Designing a minibinder against a putative SAM-dependent methyltransferase

The target methyltransferase: MIYANKKVQQSKNTAAQTAKIIANVMALEEKNLIRISGQEIFLYPELWKDKISALNWIKCLHLYCMLKKRFKESDPLYFKHFSTEEPLGSYKNKKARLLIDF

The starting binder, 70 residues long: SMEEIVLEYLFMAKRMSDEELKRRFDEVERLLDEHAGEFSPEEVRKLKILALVLYYEIYKRKNGMEDFPQ

Here is the predicted structure of the unmutated complex.
């Protein structure tokens, strides 16, 4: 009984988290605060301000791109500065790499 | 809110058969490709959300996944 209730609550939490990710990223794209071109994602620096934020954005944007662009999970993603296009990070083979120091 | 719409669609997709998912996904994609101008901006947004959600459920079932990696 307790296991069943915990599993149901975990499923609802996961769905809620997914809904937040999709809604947030879609809103940012609509506001031109991110730009997605192929496997490259261009971000304003306010979204990439520290290690924790950058890693969270990698996870969120990987999910969104897989859904929107029909990527395979193995396809790499490259994160770049919105204005200068300087490399900020990458995600490939389930590994995130941060290319700048905070 | 957009978040509430996405959540509603996520649960709706979980209840569909594999055949319903594919049929609905193909239909939504066709509407977006061929008829987007016939809808309001809000209706287009909802169709885009629906397409994303349907694809997500199809992808999860095809790959035996419950969630994307965290």
């Amino acid at each position: 009984m307790i296991y069943a209730n915990k599993k149901v609550q975990q499923s609802k939490n996961t769905a809620a988290q997914t809904a937040k990710i999709i809604a947030n990223v879609m809103a940012l794209e609509e506001k031109n605060l991110i730009r997605i071109s192929g496997q490259e994602i261009f971000l304003y620096p306010e979204l990439w301000k520290d290690k924790i934020s950058a890693l969270n954005w990698i996870k969120c944007l990987h999910l969104y791109c897989m859904l929107k662009k029909r990527f395979k999970e193995s396809d790499p993603l490259y994160f770049k500065h919105f204005s200068t296009e300087e490399p900020l990070g990458s995600y490939k083979n389930k590994k995130a790499r941060l290319l700048i120091d905070f | 809110s957009m978040e509430e719409i996405v959540l509603e669609y996520l649960f709706m997709a979980k209840r569909m058969s594999d055949e319903e998912l594919k049929r609905r996904f193909d239909e939504v994609e066709r509407l977006l490709d061929e008829h987007a101008g016939e809808f309001s901006p809000e209706e287009v947004r909802k169709l885009k959300i629906l397409a994303l959600v349907l694809y997500y459920e199809i992808y999860k079932r095809k790959n035996g996944m419950e969630d994307f990696p965290q």

The site is mostly helical. One stretch of the target presents Ala15, Thr18, Ala19, Ile22 and Met26, chiefly to the binder's first helix. Another presents Leu63, Met66 and Leu67, chiefly to its third helix, with charged target residues such as Glu30 and Arg70 nearby. All structures and outcomes here are computed rather than measured, so real binding may differ.

Each mutant makes one replacement in the current lead, the best binder so far, which is initially the starting design.

1. Val6, in the binder's first helix, rests against target Ala19 and Ile22. Is changing valine 6 to aspartate predicted to make the binder stick better? Result: No, predicted binding is much worse. No reliable bound arrangement emerges, probably because burying a charge against these nonpolar residues strips it of water without supplying a partner.

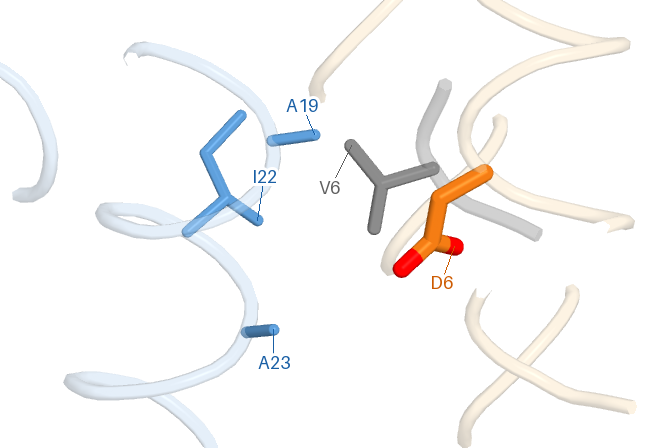
Valine 6 to aspartate, overlaid on the earlier pose, with the old side chain gray, the new one orange, and target Ala19, Ile22 and Ala23 blue. Dashes in these pictures mark polar contacts in a single prediction; the text goes by what most predictions agree on, which may be fewer bonds.

2. Starting from the same valine beside target Ala19 and Ile22, what is the predicted outcome of valine 6 to tyrosine? Result: A large reduction in predicted binding. The binder cannot be placed with confidence, which suggests that the helices lie too close here to admit an aromatic ring.

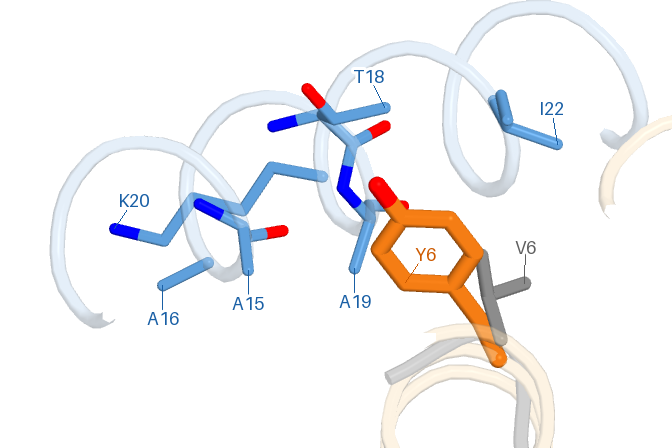
Valine 6 to tyrosine, overlaid on the earlier pose, near target Ala15, Ala19 and Ile22.

3. Arg45, in the binder's third helix, forms a salt bridge with target Glu30. Is binding expected to be better with arginine 45 to glycine? Result: No, it is expected to be far worse, and the binder's position becomes uncertain. Glycine both removes the charge pair and tends to destabilize helices, so either effect could be responsible.

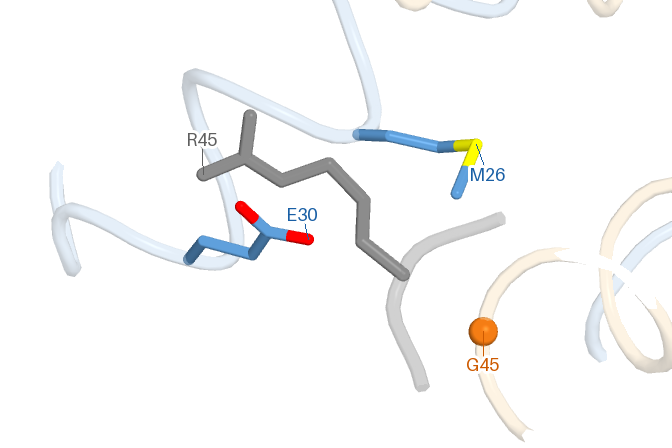
Arginine 45 to glycine, with target Met26 and Glu30.

4. Leu10, in the binder's first helix, contacts target Ala15, Thr18 and Ala19. How would you characterize the predicted outcome of leucine 10 to valine? Result: Severely impaired binding in the model, with no convincing complex. Valine is still hydrophobic, but it may be too short to reach these small residues, and it suits a helix less well.

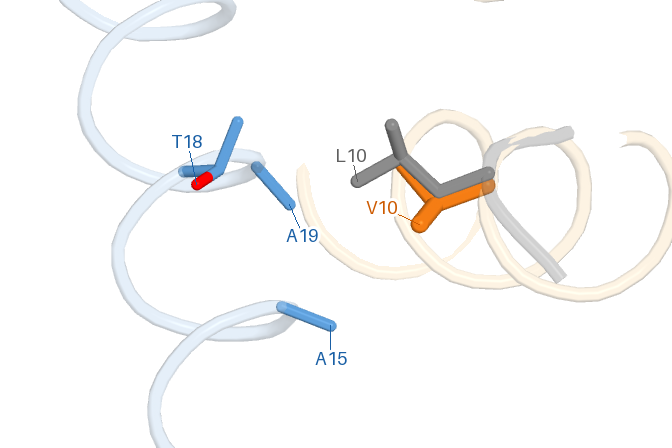
Leucine 10 to valine, with target Ala15, Thr18 and Ala19.

5. Phe25, in the binder's second helix, lies against Arg70 in a target loop. Does phenylalanine 25 to glutamine strengthen predicted binding? Result: No, predicted binding stays roughly where it was, and the mutant is not kept. Glutamine only grazes Arg70, so the ring's contact there seems to contribute little.

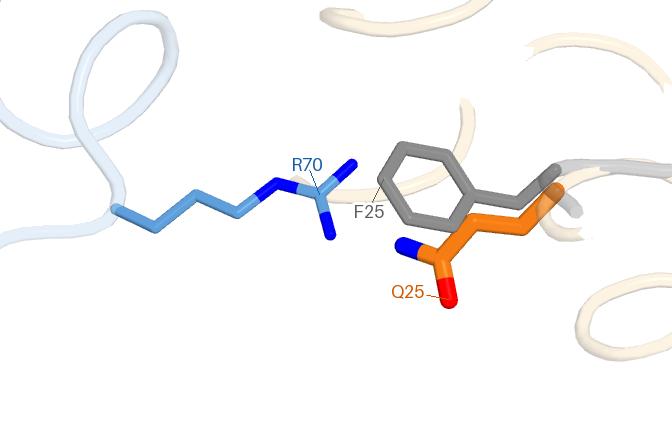
Phenylalanine 25 to glutamine, with target Arg70.

6. Ile49, in the binder's third helix, touches target Met26. What is the computed outcome of isoleucine 49 to leucine? Result: A large reduction in computed binding. Leucine still touches Met26, but binder Met2 loses its contacts with target Ala23 and Met26. Moving the side chain's branch point may disturb the neighboring packing.

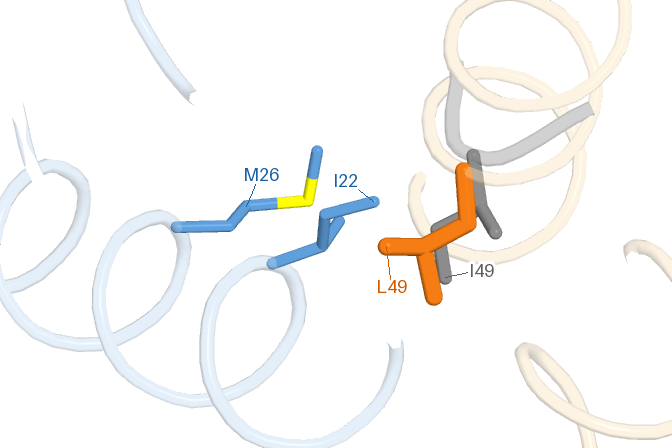
Isoleucine 49 to leucine, with target Ile22 and Met26.

7. Tyr55, in the binder's third helix, leans on target Leu67 and Arg70. Is the binder predicted to bind better with tyrosine 55 to glutamate? Result: No, the prediction is far worse, and no dependable pose is found. A carboxylate might pair with Arg70, but it is probably a poor substitute for a ring covering Leu67.

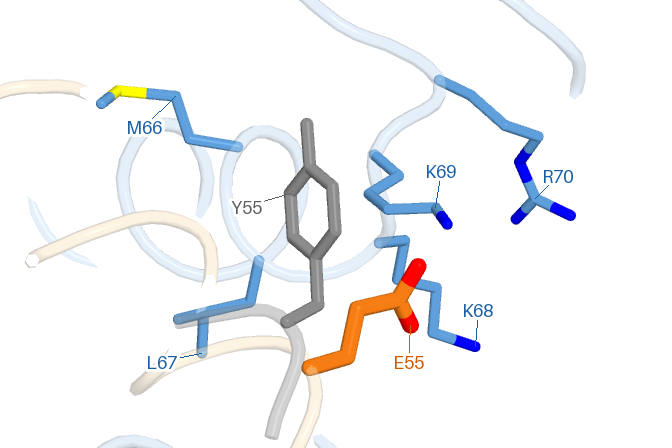
Tyrosine 55 to glutamate, with target Met66, Leu67 and Arg70.

8. Binder Val6 meets target Ala19 and Ile22 in the current lead. How would you characterize valine 6 to arginine? Result: Greatly impaired predicted binding, with no trustworthy placement. Together, aspartate, tyrosine and arginine suggest that this position needs a side chain that is both compact and nonpolar.

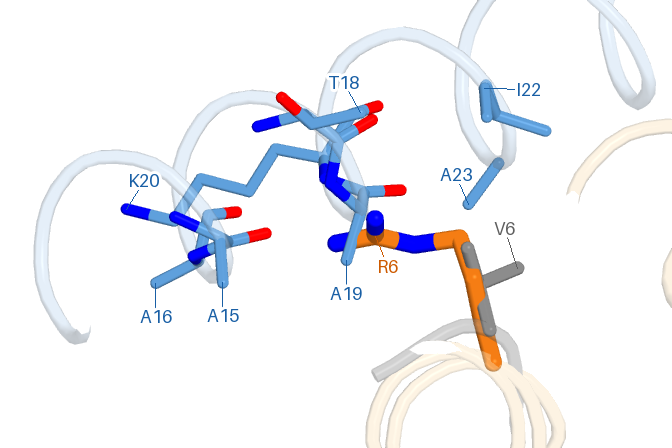
Valine 6 to arginine, overlaid on the earlier pose, near target Ala19, Lys20 and Ile22.

9. Glu29, in the binder's second helix, makes a salt bridge with target Arg70. Would you expect glutamate 29 to methionine to make the binder stick better? Result: Yes, predicted binding improves greatly, and this mutant becomes the current lead. Met29 settles against target Leu67, and binder Phe25 switches from Arg70 to Leu67. Binder Val6 gains target Ala23, binder Leu52 trades target Lys68 for Ile22, and binder Leu10 loses target Ala15. Enclosing Leu67 in nonpolar side chains appears to be worth more than the salt bridge, though the wider adjustment may also help.

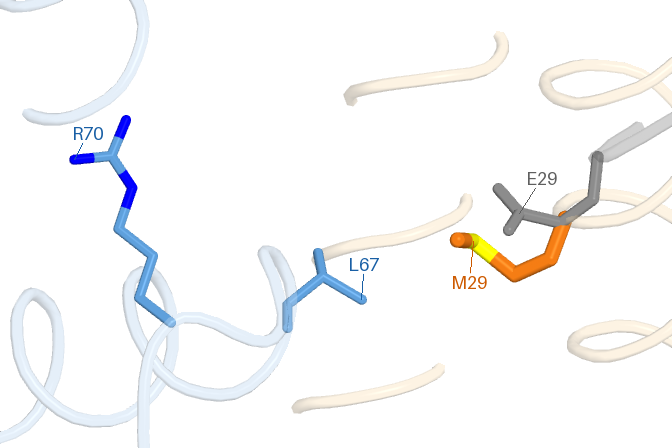
Glutamate 29 to methionine, with target Leu67 and Arg70.

10. Asp67, in the binder's tail loop, touches target Thr14. What is the predicted outcome of aspartate 67 to glutamate? Result: A large drop in predicted binding. The charge and the Thr14 contact remain, while binder Glu3 loses target Ala19 and binder Tyr56 loses target Ile22. The extra length may shift the binder, but the local contacts do not explain so large an effect.

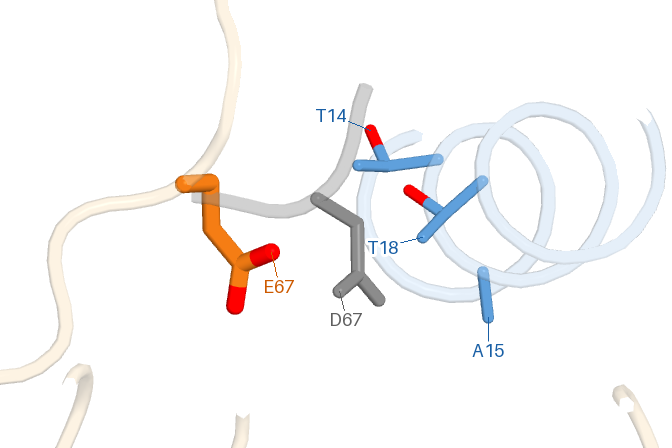
Aspartate 67 to glutamate, with target Thr14, Ala15 and Thr18.

11. Binder Tyr55 now sits against target Leu63, Met66 and Leu67. Is modelled binding better with tyrosine 55 to phenylalanine? Result: Yes, modelled binding is better, and Phe55 joins Met29 in the current lead. The ring keeps the same partners. A plausible reason for the gain is that tyrosine's polar hydroxyl was poorly accommodated on this hydrophobic patch.

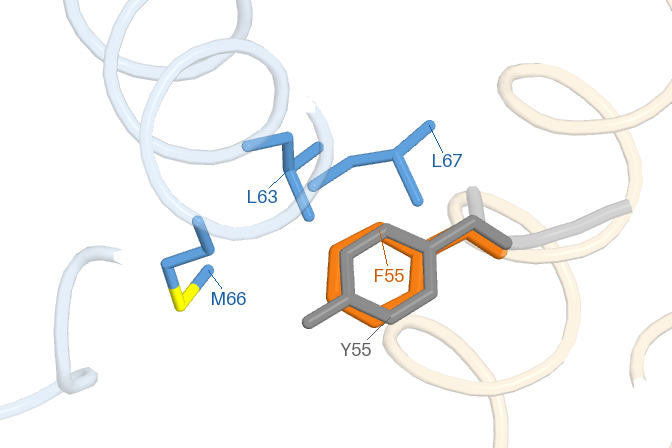
Tyrosine 55 to phenylalanine, with target Leu63, Met66 and Leu67.

12. Glu3, early in the binder's first helix, lies along target Ala19 and Lys20. How would you characterize glutamate 3 to glutamine? Result: Essentially unchanged predicted binding, so the current lead stays. Glutamine keeps those contacts, although binder Met2 loses target Met26. The negative charge seems dispensable despite the nearby lysine.

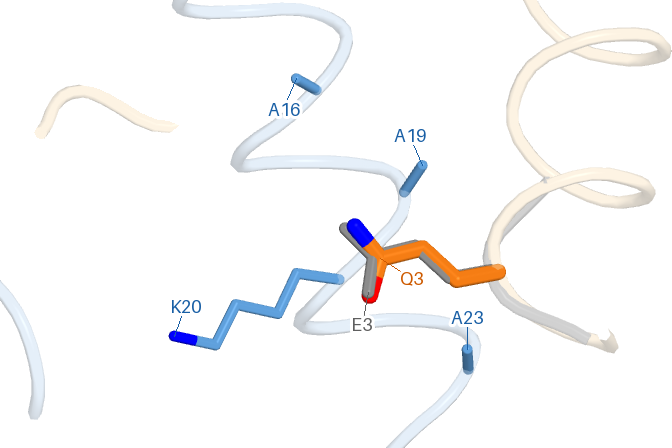
Glutamate 3 to glutamine, with target Ala16, Ala19, Lys20 and Ala23.

13. Tyr59, in the binder's third helix, contacts target Leu63, Met66 and Glu73, and hydrogen-bonds to that glutamate. Does tyrosine 59 to glycine tighten predicted binding? Result: No, it makes predicted binding much worse. Glycine has no lasting target contact, and binder Asn63 loses its hydrogen bond to target Lys94, although binder Pro69 gains packing against target Asn56. Lost surface coverage and a more flexible helix probably both matter.

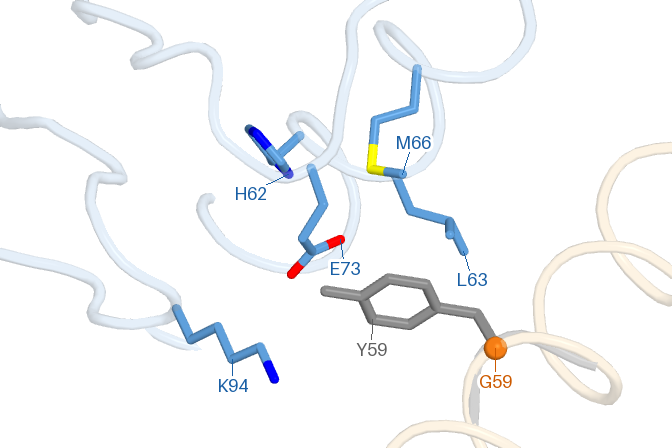
Tyrosine 59 to glycine, with target Leu63, Met66, Glu73 and Lys94.

14. Binder Phe55 covers target Leu63, Met66 and Leu67. What is the expected outcome of phenylalanine 55 to isoleucine? Result: A large reduction in expected binding. Isoleucine retains Met66 and Leu67 but misses Leu63. Hydrogen bonds from binder Tyr59 to target Glu73 and from the binder's Phe68 backbone to target Thr18 also disappear. New contacts, including a salt bridge between binder Lys48 and target Glu29, do not compensate. Hydrophobicity without the ring's reach appears insufficient.

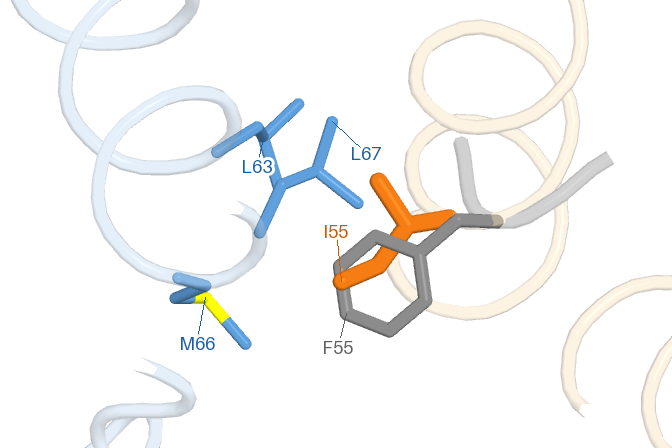
Phenylalanine 55 to isoleucine, with target Leu63, Met66 and Leu67.

15. Gln70, at the tip of the binder's tail, touches target Gln17. Is predicted binding better with glutamine 70 to phenylalanine? Result: No, it is predicted to be far worse. The ring moves to target Asn56 and Cys60, and binder Lys14 gains a hydrogen bond to target Ser11. However, binder Met2, Leu52 and Tyr56 lose target Ala27, Met26 and Ile22, respectively. The tail's new position may come at the expense of packing between the helices.

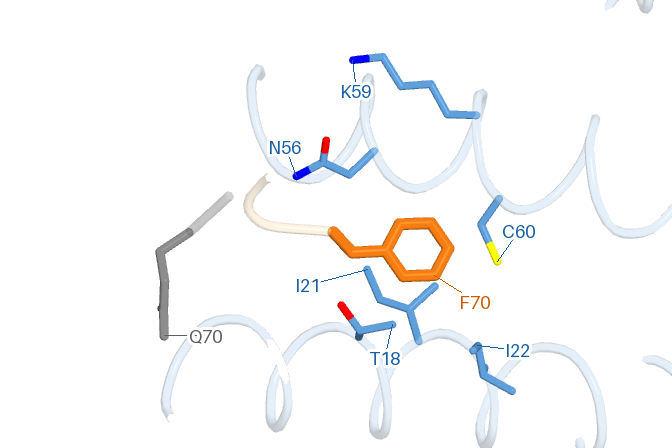
Glutamine 70 to phenylalanine, with the old binder overlaid on the new pose, near target Ile21, Asn56 and Cys60.

16. Binder Leu10 now rests on target Thr18 and Ala19. How would you characterize leucine 10 to glutamine? Result: Strongly impaired computed binding, with no well-defined complex. Glutamine has the length but is polar, whereas valine was nonpolar but short, so this position probably needs both reach and hydrophobicity.

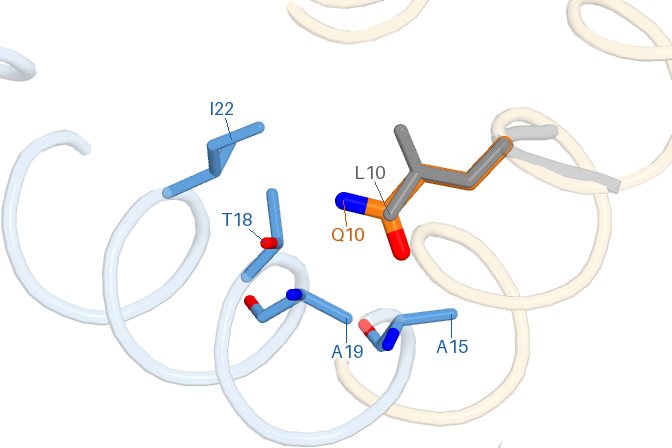
Leucine 10 to glutamine, overlaid on the earlier pose, near target Ala15, Thr18, Ala19 and Ile22.

17. With binder Phe55 against target Leu63, Met66 and Leu67, is phenylalanine 55 to histidine predicted to make the binder stick better? Result: No, predicted binding is much weaker. Histidine touches Leu67 and hydrogen-bonds to its backbone, but gives up Leu63 and Met66. Among other shifts, binder Tyr56 gains contact with target Leu67 while binder Phe25 loses it. A smaller, more polar ring seems unable to cover the patch.

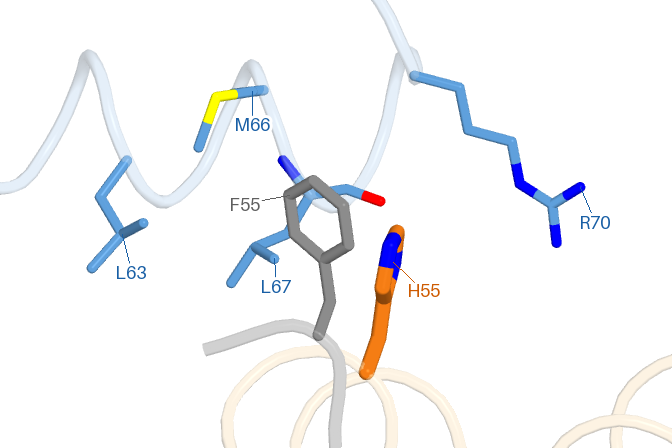
Phenylalanine 55 to histidine, with target Leu63, Met66, Leu67 and Arg70.

18. Phe11, in the binder's first helix, contacts target Lys12 and Ala15. What is the predicted outcome of phenylalanine 11 to leucine? Result: No meaningful shift in predicted binding, and the current lead stays. Leucine merely brushes Ala15, and binder Glu3 loses target Ala19, which suggests that these contacts are of secondary importance.

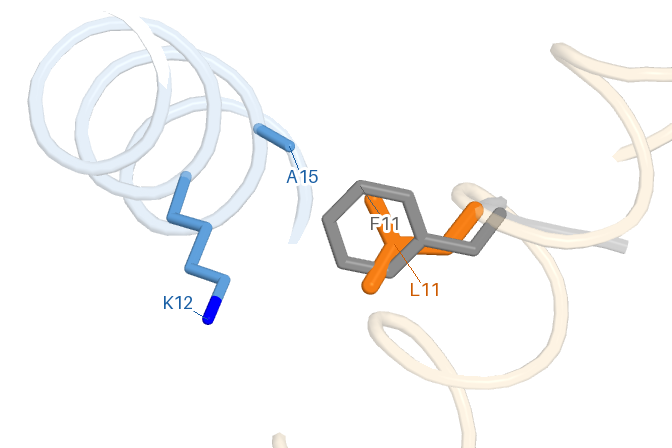
Phenylalanine 11 to leucine, with target Lys12 and Ala15.

The best design overall carries glutamate 29 to methionine and tyrosine 55 to phenylalanine. It is predicted to bind far better than the starting design, and its interface is modelled with confidence.

Its sequence: SMEEIVLEYLFMAKRMSDEELKRRFDEVMRLLDEHAGEFSPEEVRKLKILALVLFYEIYKRKNGMEDFPQ

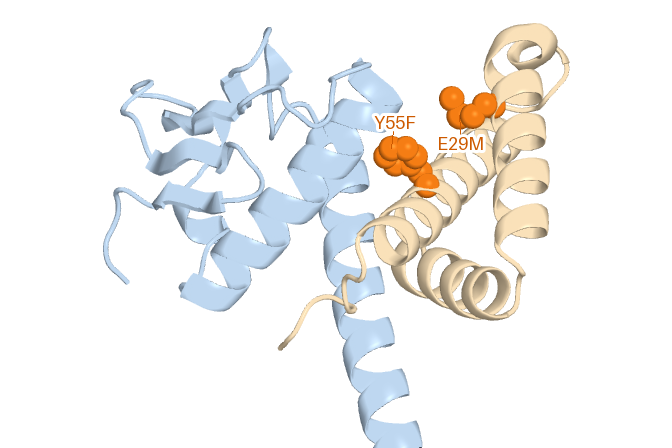
The whole final complex, with the target pale blue, the binder pale orange, and the replaced side chains, Met29 and Phe55, as orange spheres.

The predictions favor a binder that covers target Leu63, Met66 and Leu67 with nonpolar side chains. At binder position 29, that means methionine over a salt-bridging glutamate. At position 55, phenylalanine does best and tyrosine next, while smaller or charged alternatives fare much worse. Binder Tyr59 extends this coverage and adds a hydrogen bond to target Glu73.

Along the target helix bearing Ala19, Ile22 and Met26, the predictions favor a close fit from the binder: compact, nonpolar Val6, the longer hydrophobic Leu10, and isoleucine rather than leucine at 49, with Arg45 paired to target Glu30. Binder Leu52, Tyr56 and Phe68 also make broad contacts, though their importance is untested. Positions 3, 11 and 25 each tolerate the replacement tried, but Phe25 is tested only before it moves onto target Leu67.

The predictions disfavor charge or bulk at binder position 6, a shorter or polar residue at 10, and glycine at 45 or 59. In the tail, they disfavor lengthening Asp67 to glutamate or placing phenylalanine at 70, both of which come with lost packing elsewhere in the interface.